Mutating a minibinder against Cas2

The starting design is a 63-residue minibinder that lies against the CRISPR-associated endoribonuclease Cas2, pairing its first and fourth strands with strands of the target.

Target sequence: MKTRRRRYLVAYDIREPGRLRRICKLMEAHGERLQYSVFICDLNRSELIHLRAAGEKIMNLAVDSVVIVDLGEIGEDRFIFVGHHEDLPTRGPQIV

Starting sequence: GPPPRFAEIRPDPETGRVEKLYPDDPDGPPYLEIHRDADGTIHIFDLLDPDAVAAAERFRAAQ

A model of the two together, with the target as the first chain:
């Protein structure tokens, strides 16, 4: 019996470039990017548990954060973002 | 500062509104306000941006 999928928004702030790359790779395996550090993931319960467990293994829980927002049933959603994320550098993490 | 969180947030069952993303850490992840309107459009406001805060206020007043 298949478990019904729900739609989740996943937002994260990962403070170290290596962990950031690993988190992004994890999110790309489970969903689609909407913006820098924001993904939509359509997951059943088992997949959500897996995503959480994998994310916790990558994160430094002292300084990183991941939030998962349950958006409900999967539908034909349209997203409107309001904020200055477009004013941030678009080149990704830099080594200094 | 306080340790960041791995949090799962559930929307308000009556409004579908989600406002609370790591409110205890001002240097933590983005503070977001999320609304699903009647058309199914999901509006996401980056509340670390003062212009987006103003836009979210106008959006709420229009609902």
């Amino acid at each position: 019996m298949k478990t019904r999928r729900r739609r989740y928004l996943v937002a994260y702030d990962i403070r170290e470039p290596g962990r950031l790359r690993r988190i992004c790779k994890l999110m790309e395996a489970h969903g689609e990017r909407l913006q820098y550090s924001v993904f939509i993931c359509d997951l059943n319960r088992s997949e959500l548990i897996h995503l959480r467990a994998a994310g916790e293994k990558i994160m430094n829980l002292a300084v990183d954060s991941v939030v998962i927002v349950d958006l409900g049933e999967i539908g034909e959603d349209r997203f409107i973002f309001v904020g200055h994320h477009e004013d941030l550098p678009t080149r990704g993490p830099q080594i200094v | 500062g306080p340790p960041p969180r791995f949090a799962e947030i559930r929307p308000d069952p009556e409004t579908g509104r989600v406002e609370k993303l790591y409110p205890d850490d001002p240097d933590g992840p983005p503070y977001l306000e999320i609304h699903r309107d009647a058309d199914g459009t999901i509006h996401i406001f980056d509340l670390l941006d003062p212009d987006a805060v103003a836009a979210a206020e106008r959006f709420r007043a229009a609902q």

The binder's first strand follows target residues Val66 to Asp70, with binder Phe6 lodged between that stretch and a target helix. The fourth follows target Arg78 to Val82, and the binder loop after it meets target His84 and His85. All structures and binding effects described here are computed predictions, and none comes from a laboratory measurement. Each mutant is made from the template, the best binder so far.

1. Does changing His43 to Met, Phe45 to Met and Asp49 to Gln enhance affinity, reduce it or leave it alone? His43 grazes target Ile80, Phe45 rests on target Val82, and Asp49 hydrogen-bonds to target His84. Predicted affinity is greatly reduced, and the template stays. The mutant has no reliable placement on the target. Losing the aromatic packing or the hydrogen bonding could be responsible, but the effects cannot be separated.

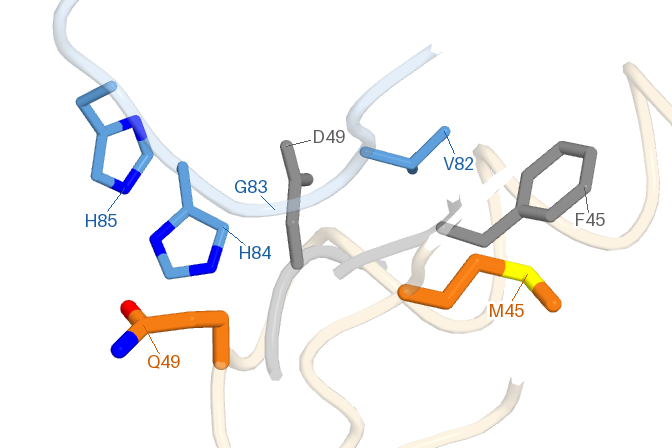
Asp49 to Gln and Phe45 to Met near target Val82 to His85, with old side chains gray, new ones orange and target residues blue. Throughout, dashed lines are the polar contacts of just the one model drawn; the description keeps to bonds found in a majority of the models.

2. Is binding up, down or flat after Arg5 to Ser, Ile44 to Phe and Asp49 to Ser? Arg5 pairs with the backbone of target Val66, Ile44 touches target Leu9 and Phe81, and Asp49 bonds to target His84. Predicted binding is about flat, so the template is unchanged. Phe44 adds contact with target Phe79, while the serines lose the bonds to Val66 and His84. Gains and losses may cancel.

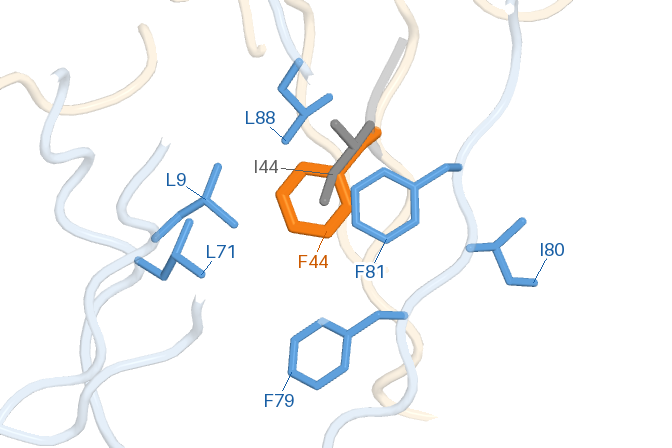
Ile44 to Phe among target Leu9, Phe79 and Phe81.

3. Is Asp46 to Ile bad news for binding? Asp46 pairs with the backbone of target Val82 and hydrogen-bonds to target His85. Yes, the prediction is far worse, and the mutation is dropped. No dependable complex emerges, which suggests that a branched, nonpolar side chain suits the end of this strand less well than a small polar one.

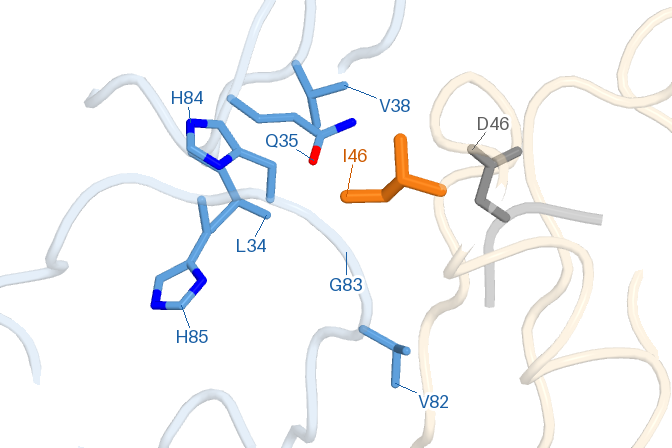
Asp46 to Ile near target Val82, Gly83 and His85.

4. Would you class Val18 to Leu as affinity-enhancing, affinity-reducing or neutral? Val18, in the second strand, leans on target Val69. It is roughly neutral in the prediction and is not kept. Leucine touches the same valine, so its extra carbon apparently adds little.

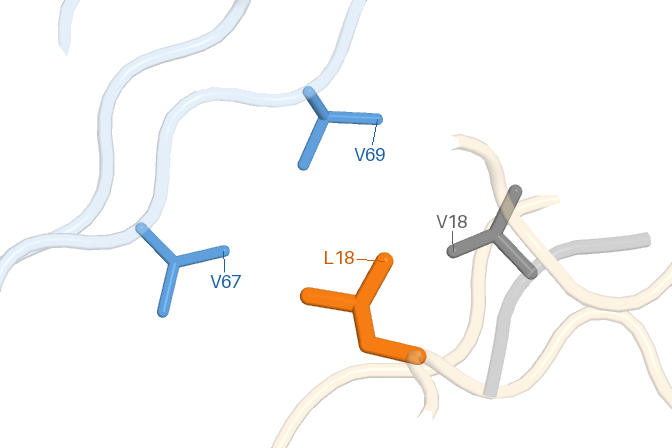
Val18 to Leu beside target Val67 and Val69, with the old binder laid onto the new pose.

5. Up, down or flat: where does Ile9 to Glu take binding? Ile9, in the first strand, touches target Val67 and pairs with the backbone of target Ile68 and Asp70. Predicted binding goes up, and this mutant becomes the template. Glutamate makes the same contacts as isoleucine, so they do not explain the gain.

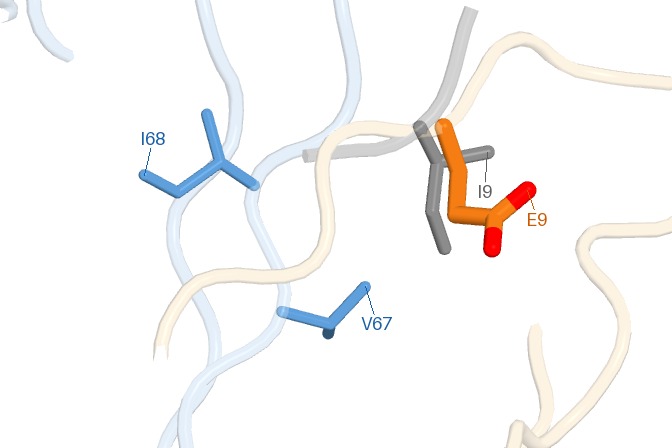
Ile9 to Glu beside target Val67 and Ile68.

6. Does Asp51 to Ala spell trouble for binding? Asp51 sits in the binder's helix and has no lasting contact with the target. No, the predicted effect is neither good nor bad, and the template stands. Alanine also stays clear of the target, which probably explains the result, although binder His43 now settles against target Ile80.

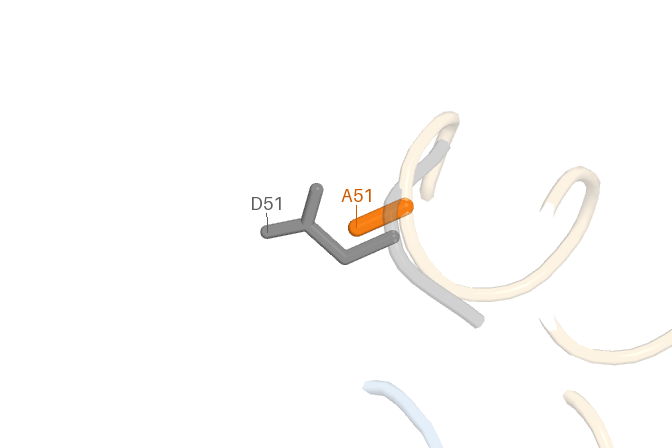
Asp51 to Ala, with no target residue close enough to draw.

7. Do Ala7 to Ser, Pro11 to Leu, Lys20 to Val and Tyr22 to Ser enhance, reduce or preserve affinity? Ala7 pairs with the backbone of target Val66 and Ile68, Pro11 touches target Val69, and the others have no steady target partner. They enhance predicted affinity, and all enter the template. Ser7 keeps the pairing, Leu11 bonds to the backbone of target Asp70 and touches target Leu71, and Val20 meets target Val67. Ser22 stays out of contact, and binder Val18 leaves target Val69. Longer strand pairing and new hydrophobic packing may help, though no mutation can be credited alone.

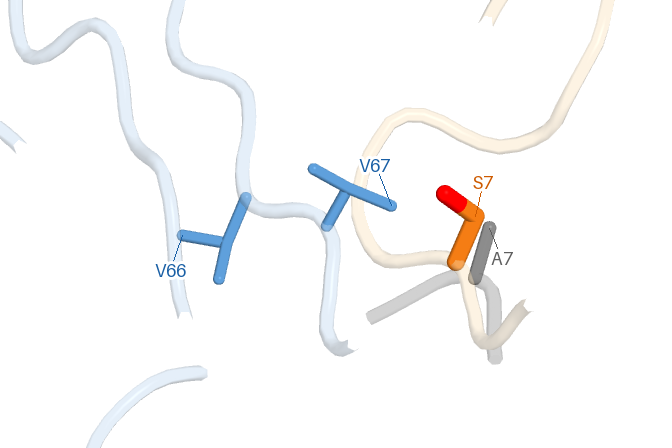
Ala7 to Ser beside target Val66 and Val67.

8. Does binding rise, fall or hold after Glu8 to Leu, Gly40 to His and Ile44 to Tyr? Glu8 forms a salt bridge with target Arg52, Gly40 skims target Asp77 and Arg78, and Ile44 lies against target Leu9 and Phe81. Predicted binding rises, giving a new template. Leu8 trades the salt bridge for packing against target Tyr8 and Ile68, His40 pairs with the backbone of target Arg78, and Tyr44 additionally reaches target Val38. Together they plausibly cover more hydrophobic surface and extend the fourth strand's pairing.

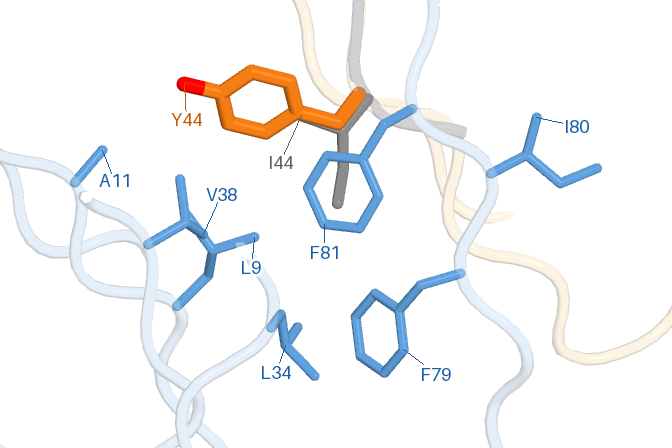
Ile44 to Tyr among target Leu9, Val38 and Phe81.

9. Are Ser7 to Val, Ile42 to Leu and Tyr44 to Val bad news? Ser7 pairs with target Val66 and Ile68, Ile42 touches target Asp77 and Phe79, and Tyr44 spans target Leu9, Val38 and Phe81. Yes, predicted binding is much poorer, and the template stays. Val7 loses the bond to Ile68, Leu42 swaps Asp77 for target Leu71, and Val44 reaches neither Leu9 nor Val38. Frayed pairing and an underfilled hydrophobic patch are likely contributors.

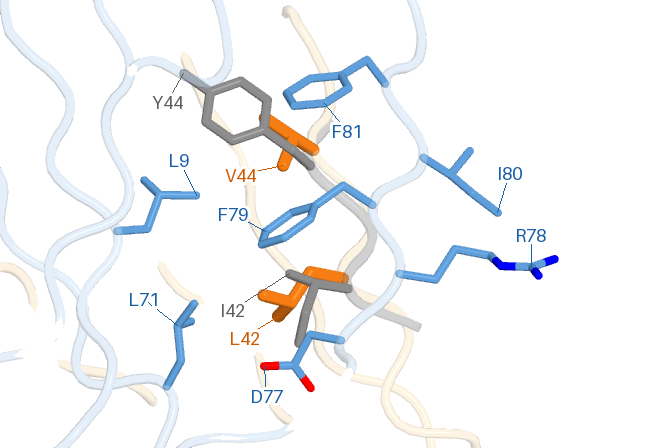
Tyr44 to Val and Ile42 to Leu near target Leu9, Leu71, Phe79 and Phe81.

10. Are Arg10 to Asn, Arg36 to Ile and Tyr44 to Leu together enhancing, reducing or neutral for affinity? Arg10 brushes target Asp70, Arg36 hydrogen-bonds to the backbone of target Leu71, and Tyr44 extends to target Val38. They sharply reduce computed affinity and are discarded. Asn10 remains peripheral, Ile36 touches Leu71 without the hydrogen bond, and Leu44 falls short of Val38. Binder Leu11 also loses its bond to Asp70. These losses seem to outweigh some new packing elsewhere.

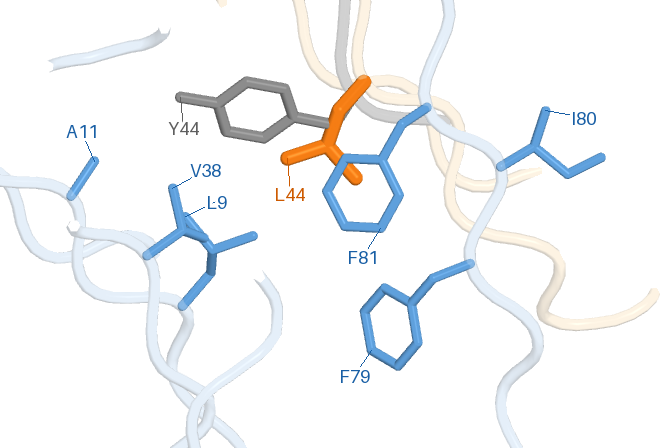
Tyr44 to Leu among target Leu9, Val38 and Phe81.

11. Is binding up, down or flat with Phe6 to Ile, Ile34 to Leu and Asp46 to Glu? Phe6 nestles among target Arg52, Gly55, Glu56, Met59, Val66 and Ile68. Ile34 touches target Leu9 and Val69, and Asp46 bonds to target Val82 and His85. Predicted binding is far down, with no trustworthy arrangement of the complex, so the template holds. Although each mutation keeps its residue hydrophobic or acidic, shape or length presumably matters at one or more of these sites.

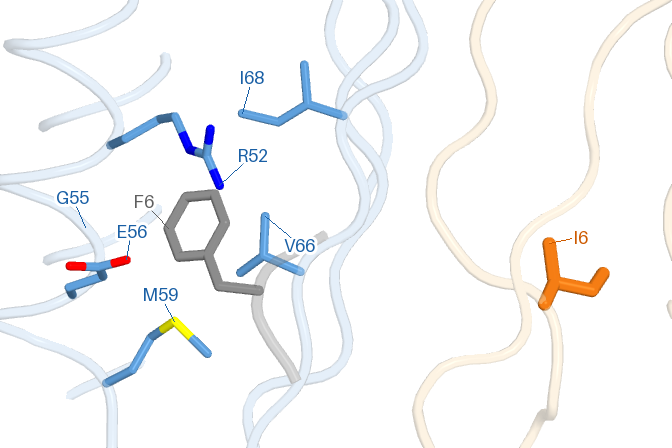
Phe6 to Ile near target Arg52, Met59 and Ile68, with the mutant laid onto the template's pose.

12. Is changing Tyr44 to Ile, on its own, bad news for binding? Tyr44 contacts target Leu9, Val38 and Phe81. Yes, modelled binding is weaker, and tyrosine stays. Isoleucine retains Leu9, Phe81 and the backbone pairing but misses Val38. This reversal isolates a benefit of tyrosine, probably its longer reach, since Phe, Val and Leu at this position also miss Val38.

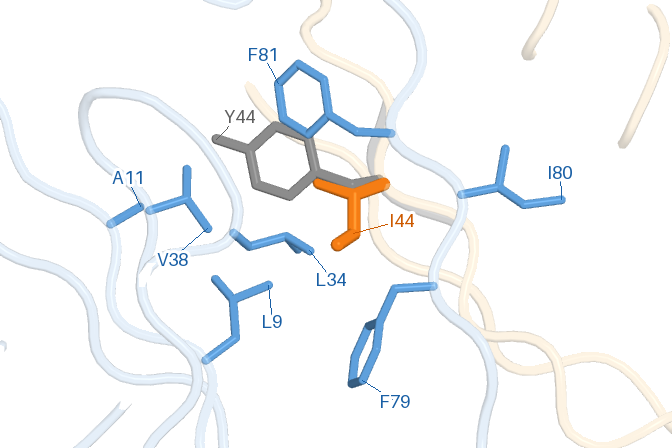
Tyr44 to Ile among target Leu9, Val38 and Phe81.

13. Do Ser7 to Val, Leu11 to Pro, Ile42 to Leu and Leu48 to Asn strengthen affinity, weaken it or neither? Ser7, Leu11 and Ile42 all pair with the target's backbone, and Leu48 rests on target His85. Predicted affinity weakens greatly, and none is kept. The mutant cannot be placed with confidence. Proline lacks a backbone hydrogen-bond donor and may disturb the pairing, but Val7 and Leu42, shared with mutant 9, are also suspects.

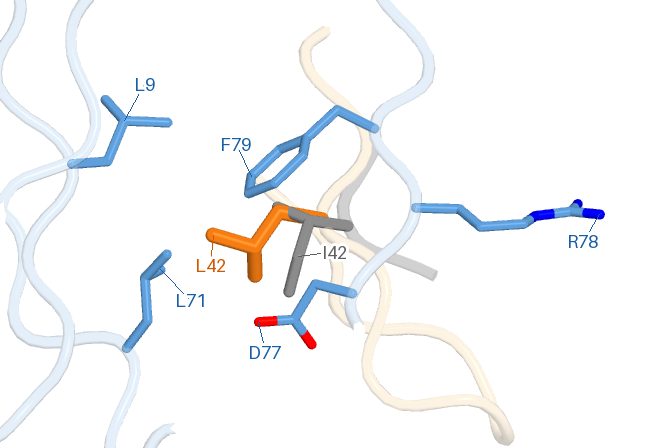
Ile42 to Leu near target Leu71, Asp77 and Phe79, with the mutant laid onto the template's pose.

14. Up, down or flat: what follows Arg5 to Lys, Ile42 to Val, Tyr44 to Gln and Asp46 to Lys? In this template, Arg5 hydrogen-bonds to the backbone of target Ala62, Val63 and Asp64, while the others line the target from Asp77 to His85. Computed binding goes steeply down, leaving the template in place. No convincing complex is found. Lysine may be a poor substitute for arginine's broad hydrogen-bonding group, and the fourth strand both loses hydrophobic bulk and has a charge reversed.

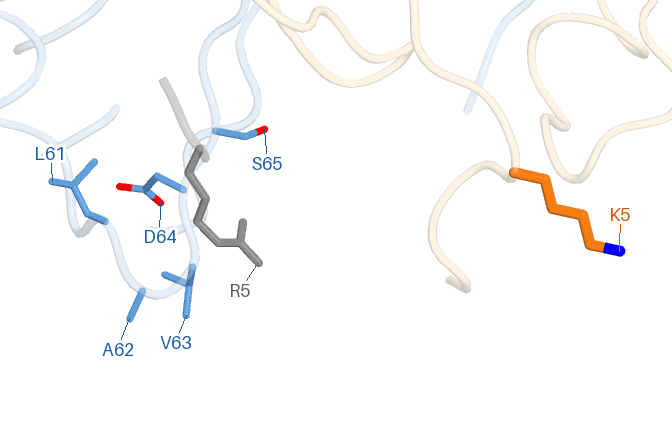
Arg5 to Lys near target Ala62, Val63 and Asp64, with the mutant laid onto the template's pose.

15. Would Arg5 to Glu, Pro23 to Ala, Ile42 to Tyr and Phe45 to Ile hurt binding? Arg5 holds the target loop around Val63, Pro23 grazes target Ser65, Ile42 touches target Asp77 and Phe79, and Phe45 covers target Val82. Yes, predicted binding suffers badly, and the mutant is set aside. Its position on the target is uncertain. Glutamate's carboxylate cannot donate hydrogen bonds to backbone carbonyls, and tyrosine may crowd position 42, but neither is tested alone.

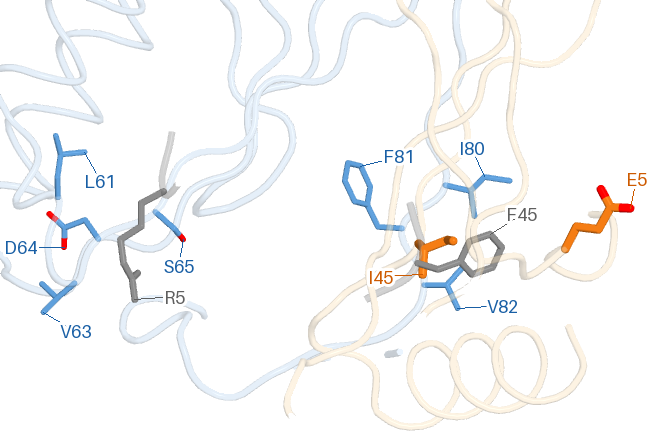
Arg5 to Glu and Phe45 to Ile near target Val63, Asp64 and Val82, with the mutant laid onto the template's pose.

16. Is affinity enhanced, reduced or unchanged by Phe6 to Tyr, Leu8 to Lys, Leu11 to Gln and His40 to Tyr? Phe6 sits against the target helix, Leu8 against target Tyr8 and Ile68, and Leu11 against target Leu71, while His40 pairs with target Arg78. Predicted affinity is heavily reduced, and the template remains. With no reliable complex to inspect, one possible cause is the arrival of polar groups at largely hydrophobic contacts.

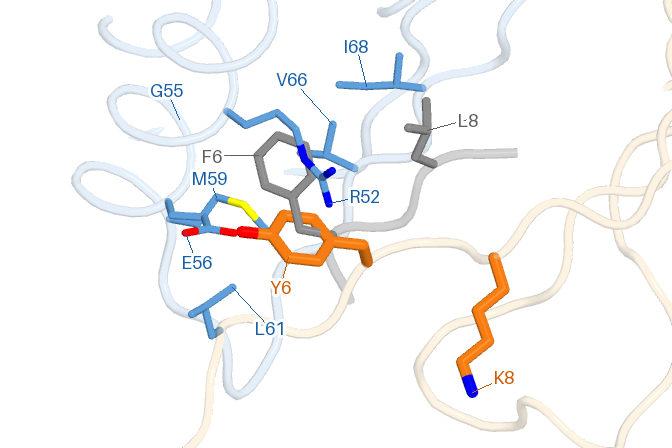
Phe6 to Tyr and Leu8 to Lys near target Arg52, Met59 and Ile68, with the mutant laid onto the template's pose.

17. Is Glu9 to Ile bad news for binding? Glu9 pairs with the backbone of target Ile68 and Asp70. Yes, the prediction is far worse, with no dependable placement, and glutamate stays. This agrees with mutant 5, yet the contacts again offer no explanation, because isoleucine makes those same backbone bonds in the starting design.

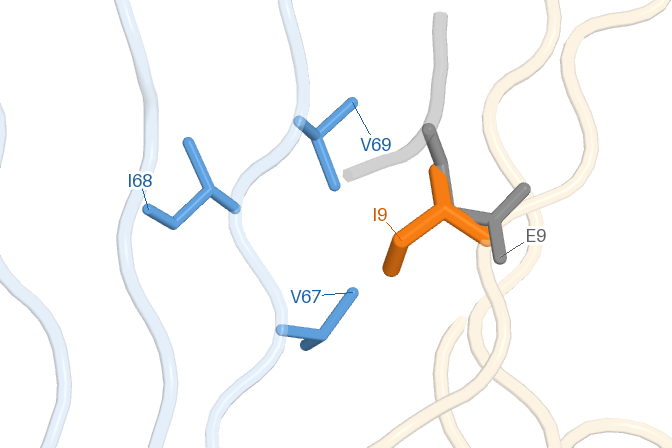
Glu9 to Ile near target Val67, Ile68 and Val69, with the mutant laid onto the template's pose.

The best design overall is mutant 8, which has a confidently modelled interface and is predicted to bind far better than the start. It carries Ala7 to Ser, Glu8 to Leu, Ile9 to Glu, Pro11 to Leu, Lys20 to Val, Tyr22 to Ser, Gly40 to His and Ile44 to Tyr.

Final sequence: GPPPRFSLERLDPETGRVEVLSPDDPDGPPYLEIHRDADHTIHYFDLLDPDAVAAAERFRAAQ

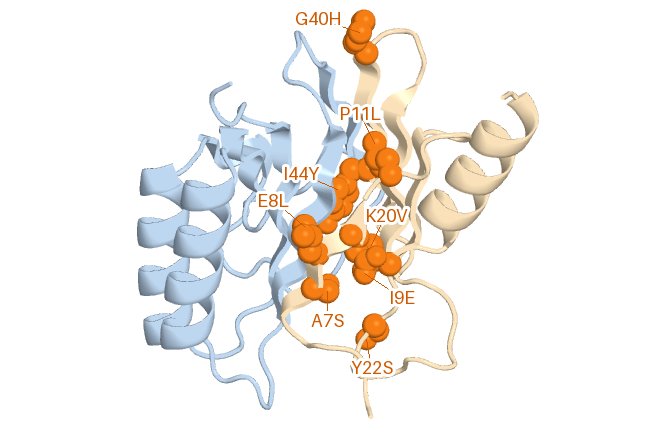
The whole final complex, with the target pale blue, the binder pale orange and side chains that differ from the start as orange spheres.

Against Cas2, the predictions favor a binder that pairs its backbone along target Val66 to Asp70 and Arg78 to Val82 and covers the neighboring hydrophobic surface. Single mutations give the clearest evidence for three binder residues: a long aromatic Tyr44 reaching target Val38, a small polar Asp46 beside target His85, and Glu9, whose advantage is unexplained. Isoleucine is disfavored at each.

Other preferences rest on grouped mutations and are less certain. The favored binder keeps aromatic Phe6 against the target helix, Arg5 donating hydrogen bonds to the adjoining target loop, Ile42 on target Phe79 and Phe45 on target Val82. It also has a small residue at position 7 and aliphatic side chains at 8, 11 and 20. The predictions argue against interrupting the strand pairing, shrinking the hydrophobic anchors or making them polar, and they show little effect from the mutations tried at binder positions 18 and 51.